Stepwise changes to a nanobody designed against a glutaredoxin

The target is a glutaredoxin from Eubacteriales.

Target sequence: MKKVIMYGSPMCGDCVEAKKVLEAEQIRYGYVDVTAGMAHLKKFLNLRDNRPEFDAVKAEGKIGIPCFVVDDKDLYIMLPEDLDVLR

Starting nanobody (VHH), numbered sequentially along the chain: EVQLVESGGGVVQPGGSLRLSCAASGSIYDINVMAWYRQAPGKQRELVALINSDGGTTSADSVKGRFTISRVNAKDTVYLQMNSLRPEDTALYYCYMERRRRFFQRIYWGQGTLVTVSS

Predicted complex (target, then binder):
Amino acid sequence: MKKVIMYGSPMCGDCVEAKKVLEAEQIRYGYVDVTAGMAHLKKFLNLRDNRPEFDAVKAEGKIGIPCFVVDDKDLYIMLPEDLDVLR
Amino acid sequence: EVQLVESGGGVVQPGGSLRLSCAASGSIYDINVMAWYRQAPGKQRELVALINSDGGTTSADSVKGRFTISRVNAKDTVYLQMNSLRPEDTALYYCYMERRRRFFQRIYWGQGTLVTVSS
């Protein structure tokens, strides 16, 4: 069973839908609301500033949520089409 | 499995031009981002240019004014026009495409095409 941390916000429609998918698929995950306060935002910005997976998102001027970090290693922006990588 | 196929690499003298092409081997629906990356020997892979579905583009500072990215959505094809080539542009150039479908993402990478700029 993999450690999955989701970065998102209740104000983000894609994040709300992604949570529904994870719950329907019985995938365990931790949740960091990047809009809940400065500490959570800084934690997300550290990822966004340092991970190359955000290159396209940054170039488009987008936030990059929902974002999923698996086993403190692999990072996915939005849900990967193969959900088994999260199990 | 759909694959990205690059072409147009080669050897060119400084100041010359090349046009890279990349097409998907099958249909990829909902491609929102197409891009070119490059990797020179001993260096990390870096973004060269990116074009989104609306036609907005971003380029690395080192290639601005010299390289132009474009796309043909109906053919899942991206191009990189490289002008005024310099020896430091020598690298393996990779095609990148990203589909976003609802709240799901998938990334596709090409195998790379070699560009050598030398006398």

All structures and effects on binding described here come from computed models of the complex, not from measurement.

Round 1 makes the change S53K in CDR2 of the starting design, where the serine has no consistent contact with the target. Predicted affinity is essentially unchanged, and the starting design remains the parent. The lysine finds no stable partner either. Elsewhere, binder L50 and R100 lose their contacts with target A59 and M78, respectively, and binder E98 comes near the similarly charged target E60.

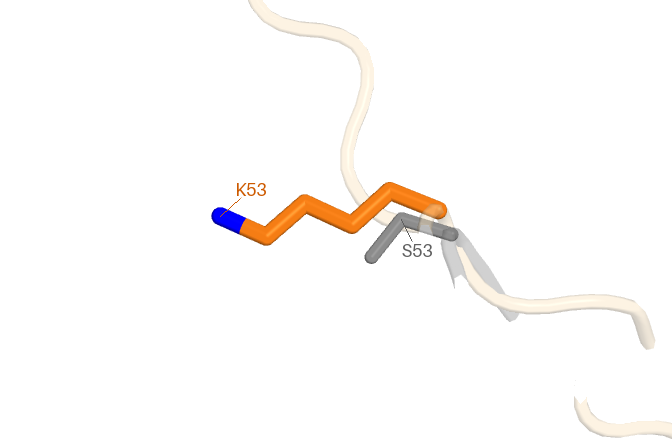
Close-up of S53K, with the old side chain in gray and the new one in orange; target residues, blue in these views, are too distant to appear here. Here and below, any dashes link polar atoms that lie close in one sampled model; the text follows the consensus of the predictions, so the two can differ.

Round 2 introduces R102G in CDR3, replacing an arginine that only grazes target D14 and M78. The variant is a better predicted binder and becomes the parent. G102 keeps a marginal contact with target M78, while binder F103 stops packing against target V21 and L79. These contacts do not explain the gain; glycine may let the loop take a backbone shape that is harder for other residues to adopt.

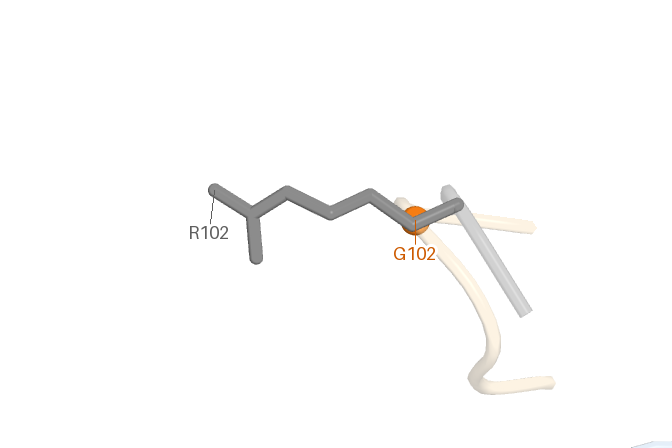
The R102G site, with no target residue near enough to be shown.

Round 3 tests F104L in CDR3, where the phenylalanine lies against target L79, E81 and L83. Predicted affinity decreases sharply, and the change is discarded. Leucine still reaches L79 and E81 but not L83, although binder F103 picks up target A18, V21 and L79. The shorter, branched side chain probably covers this largely nonpolar patch less well than the flat ring.

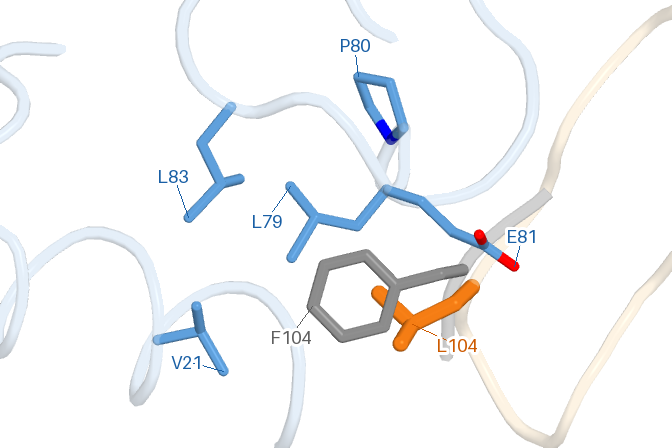
F104L beside target V21, L79, P80, E81 and L83.

In round 4, R100Y replaces a CDR3 arginine that forms a salt bridge with target E60, rests on M78 and lies near the positive charge of K62. The variant comes out far behind in the prediction and is dropped. Tyrosine preserves the M78 contact but has no charge to pair with E60. The salt bridge appears to be worth much more than any relief from repulsion by K62.

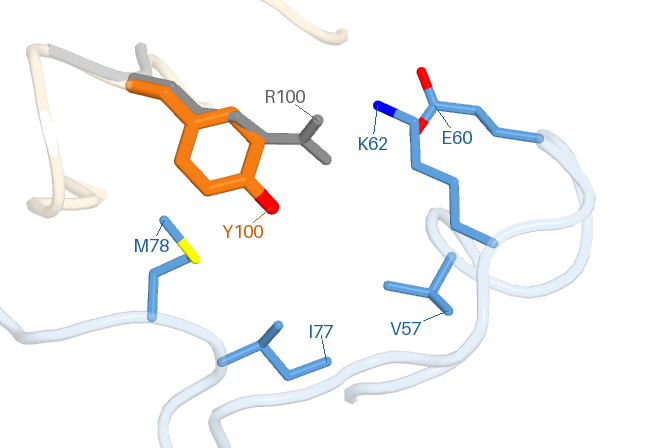
R100Y with target V57, E60, K62, I77 and M78.

Round 5 makes R100P at the same arginine, the partner of target E60 and M78. The result is a much poorer predicted binder, so R100 stays. The modelled placement is too uncertain for new contacts to be assigned. Proline removes the positive charge, as tyrosine does, and its ring may also restrict the CDR3 backbone unfavorably.

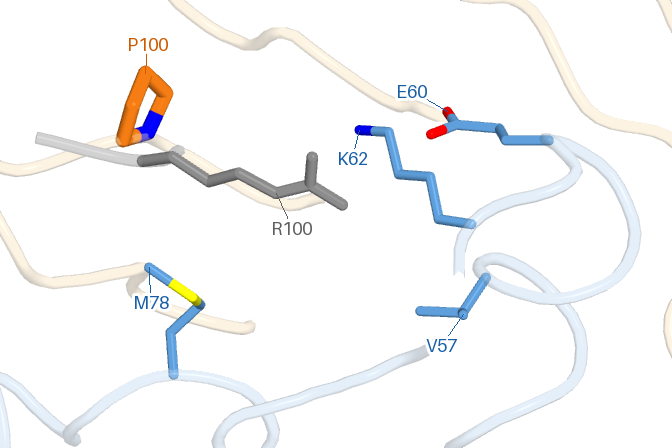
R100P with target V57, E60, K62 and M78.

Round 6 uses F104W to enlarge the ring that contacts target L79, E81 and L83. Predicted affinity decreases, and the parent is retained. Tryptophan keeps those partners and adds target V21 and P80, while binder F103 gains target A18, V21 and L79. The broader contact leaves the loss unexplained, though fitting the larger ring may strain the loop. Touching more of the target does not by itself improve the prediction.

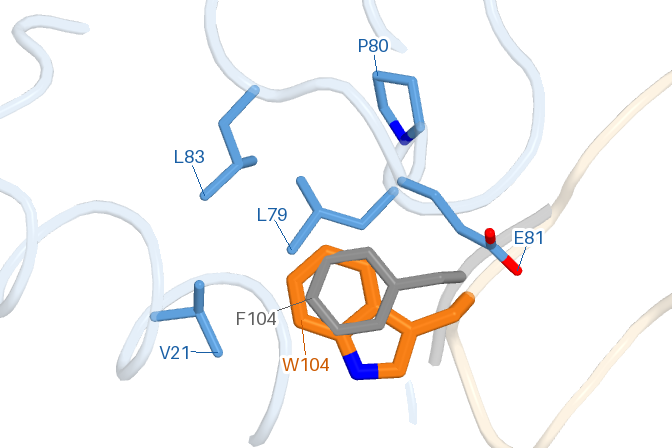
F104W among target V21, L79, P80, E81 and L83.

Round 7 introduces E98F in CDR3, where the glutamate sits near another negative charge, target E60. The variant comes out behind in the prediction and is not kept. The like-charge pairing disappears, but the phenylalanine only brushes target I77. A bulky nonpolar group with so little to rest on plausibly costs more than the repulsion it removes.

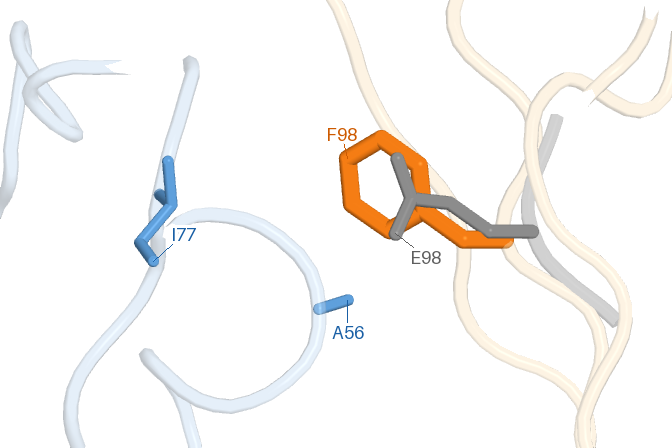
E98F near target A56 and I77.

Round 8 tests Y96F at the base of CDR3, removing the hydroxyl from a tyrosine in light contact with target A56. This is a poorer predicted binder, and Y96 is retained. F96 has no persistent target contact, and binder F104 loses target L83 as binder F103 gains V21 and L79. The hydroxyl may provide the reach to A56 or help to position the loop.

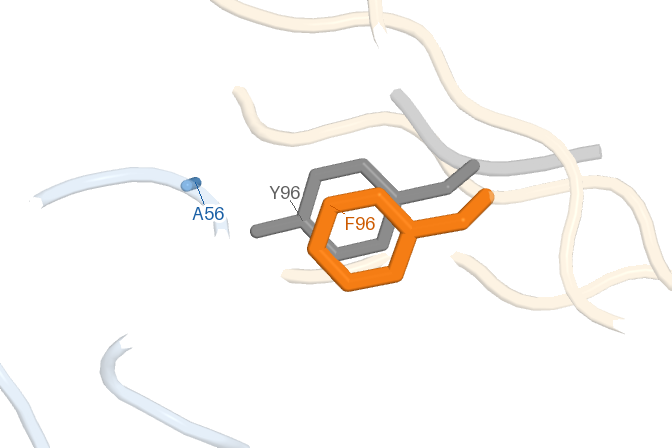
Y96F next to target A56.

In round 9, N32H alters a CDR1 asparagine that just reaches target E60. The variant is level with the parent in the prediction and is not carried forward. Histidine makes a hydrogen bond to E60, but the bond may do little more than replace those that both groups would otherwise make with water.

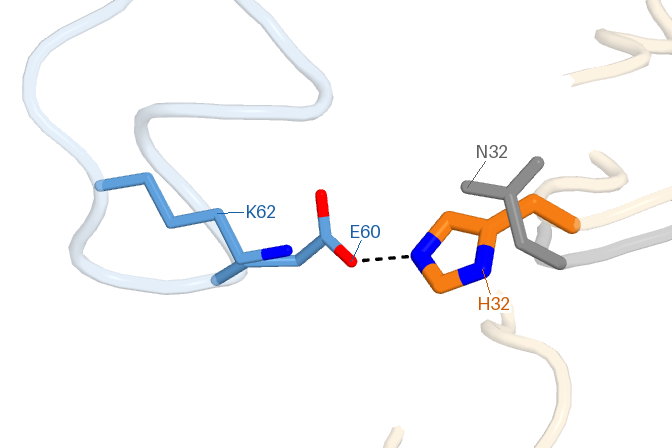
N32H with target E60 and K62.

Round 10 applies S53K again, now to the parent carrying R102G, in which S53 still lacks a regular target contact. Predicted affinity increases, and the variant becomes the parent. K53 itself makes no lasting contact, but binder V33 and L50 now lie against target E60, and binder Y96 settles onto target A56. The benefit seems indirect, perhaps a small shift in seating or a longer-range attraction to this acidic surface. Comparison with round 1 shows that the predicted effect of a change can depend on the rest of the sequence.

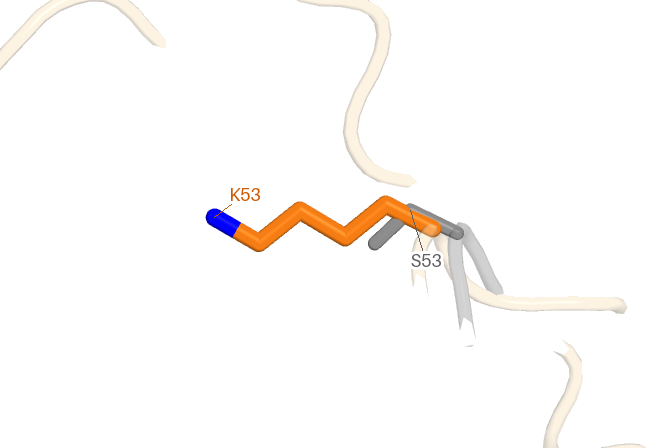
The S53K site, with no target residue within drawing range.

Round 11 makes V33F in CDR1, where the valine now contacts target E60. The variant is a far poorer predicted binder and is discarded. Phenylalanine lies on target A56 instead. Binder Y37 separates from target D55, binder L50 from target E60, and binder T58 loses its hydrogen bond to the backbone of target A59. The large ring probably wedges this face of the nanobody away from the target helix.

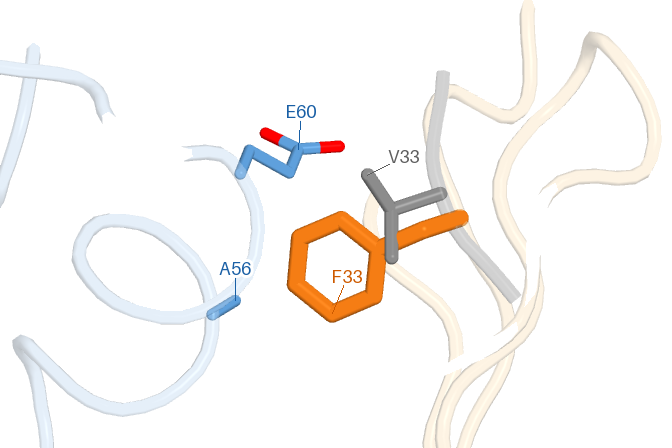
V33F beside target A56 and E60.

Round 12 repeats Y96F in the current parent, where the tyrosine is packed against target A56. Predicted affinity decreases steeply, and the parent stands. F96 again has no steady partner, and binder V33 and L50 both lose target E60. The contacts that appeared with S53K are thus undone, which may be why the penalty is larger than in round 8.

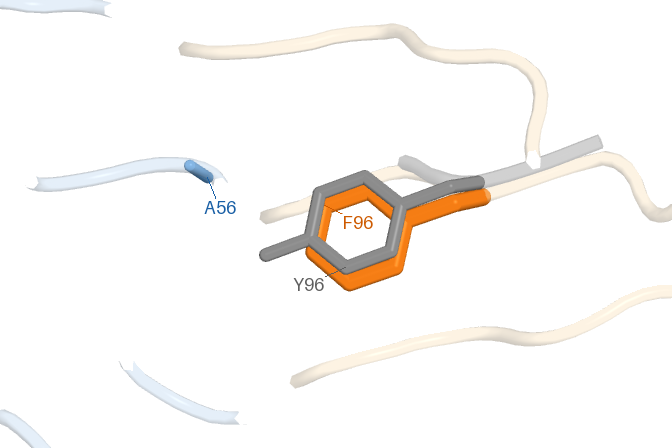
Close-up of Y96F and target A56.

Round 13 introduces G102I at the CDR3 glycine that skims target M78. The variant comes out far behind in the prediction, so G102 is kept. No reliable bound arrangement emerges from which to read contacts. A bulky, β-branched residue limits backbone freedom, and the result fits the idea that this part of the loop benefits from the flexibility or small size of glycine.

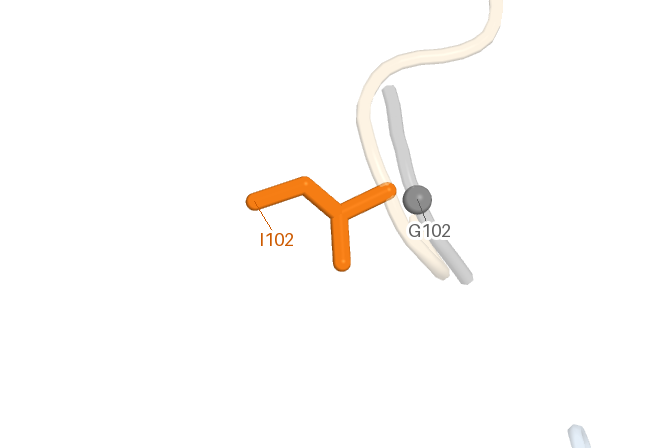
The G102I site, with no target residue close enough to display.

Round 14 tests F104I, with the parent's phenylalanine resting on target V21, L79 and E81. The variant is a poorer predicted binder and is set aside. Isoleucine holds L79 and E81 but not V21, and binder Y96 loses target A56. A new salt bridge from binder R100 to target D14 and a contact between binder F103 and target A18 evidently do not compensate. As with leucine, a branched side chain seems to fit the patch poorly.

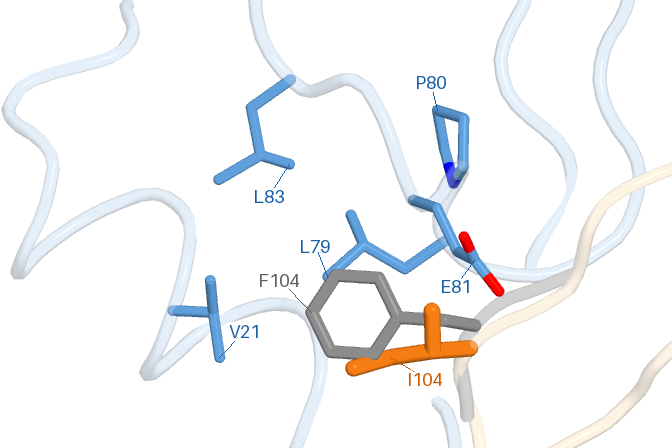
F104I with target V21, L79, P80, E81 and L83.

In round 15, F103V replaces a CDR3 phenylalanine that contacts target D14, E17, V21 and L79 and shares a backbone hydrogen bond with L79. The variant comes out ahead in the prediction and becomes the parent. Valine keeps the backbone bond and the contacts with D14 and E17, and trades packing on V21 and L79 for target M78. The ring's contacts vary across earlier rounds, so it may never be well seated. Valine is compact and favors an extended backbone, which could support the pairing with L79.

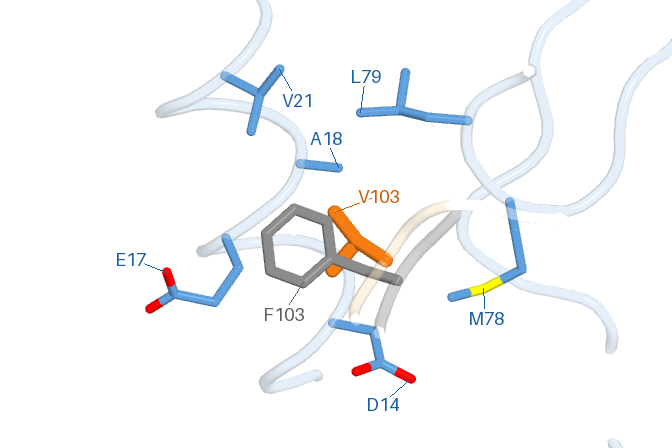
F103V among target D14, E17, A18, V21, M78 and L79.

Round 16 makes N32E at the CDR1 asparagine in marginal contact with target E60. Predicted affinity stays about the same, and the parent is unchanged. The glutamate has no regular target contact and may simply point into solvent, avoiding the like charge of E60. Together with N32H, this suggests that the position contributes little.

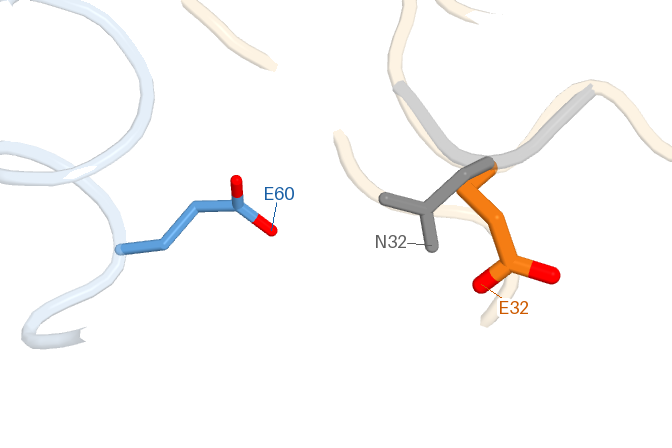
N32E near target E60.

Round 17 introduces Y96I at the tyrosine that rests on target A56. The variant comes out behind in the prediction and is dropped. Isoleucine makes no stable target contact, and binder Y37 loses target D55. The loss comes even though binder Q105 gains a backbone hydrogen bond with target E81, and binder E98 and R100 are no longer near the like charges of target E60 and K62. As with phenylalanine, the likely cause is a side chain that cannot reach A56.

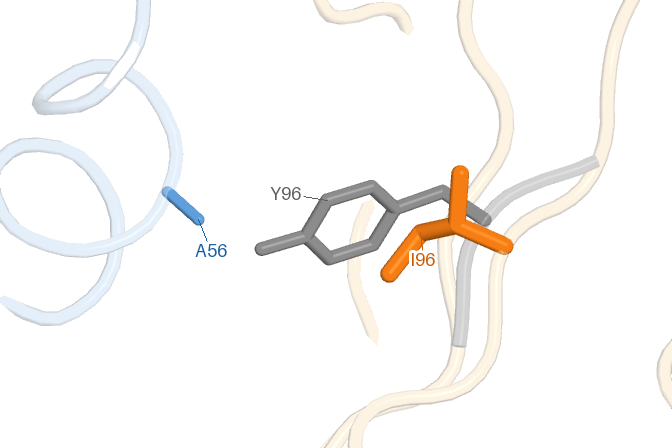
Y96I beside target A56.

Round 18 tests F104M, where the phenylalanine now contacts target V21, L79, E81 and L83. The two designs are comparable predicted binders, and the parent is kept. Methionine retains L79, E81 and L83 but not V21; binder Q105 gains a backbone hydrogen bond with target E81, and binder Y37 loses target D55. A flexible, unbranched chain can apparently follow this surface about as well as the ring, suggesting that shape matters more than aromaticity.

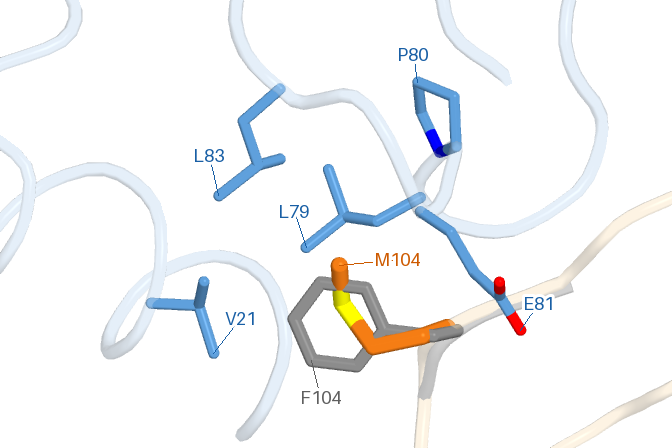
F104M against target V21, L79, P80, E81 and L83.

The best design overall is the parent established in round 15. It carries S53K, R102G and F103V, is a far better predicted binder than the starting nanobody, and has a confidently modelled interface.

Final sequence: EVQLVESGGGVVQPGGSLRLSCAASGSIYDINVMAWYRQAPGKQRELVALINKDGGTTSADSVKGRFTISRVNAKDTVYLQMNSLRPEDTALYYCYMERRRGVFQRIYWGQGTLVTVSS

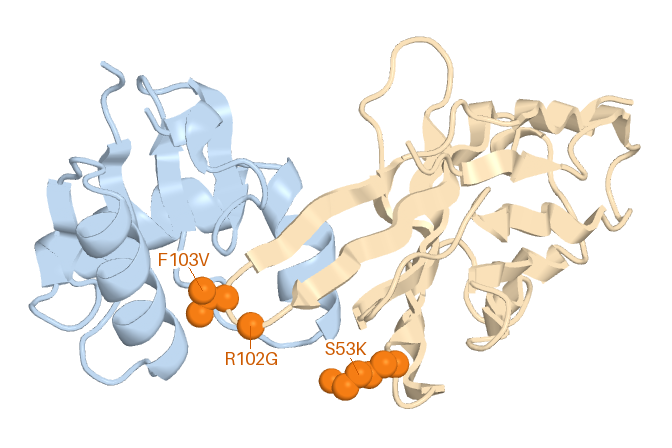
The whole final complex, with the target in pale blue, the binder in pale orange and the side chains changed by S53K, R102G and F103V as orange spheres.

The predictions favor a binder whose CDR3 runs along target residues I77 to E81, with binder V103 and Q105 making backbone hydrogen bonds to target L79. Within that loop they prefer glycine at 102, a compact valine over phenylalanine at 103, and phenylalanine or methionine at 104 for the patch around target L79 and L83. Arginines suit the surrounding acidic residues. Binder R99 pairs with target E81, against which binder R106 also rests, while binder R100 lies on target M78 and forms a salt bridge, with target E60 at the start and D14 in the final design.

A second contact area lies on the target helix from D55 to E60, met by binder Y37, L47, L50, T58 and Y96. Here the predictions favor tyrosine, including its hydroxyl, at binder position 96 and a small side chain such as valine at 33. Lysine at 53 helps once G102 is present, without a steady contact of its own, and position 32 tolerates both replacements tried. The changes they disfavor are a large ring at 33, phenylalanine or isoleucine at 96, phenylalanine at 98, loss of the arginine at 100, a bulky residue at 102, and a branched aliphatic or oversized side chain at 104.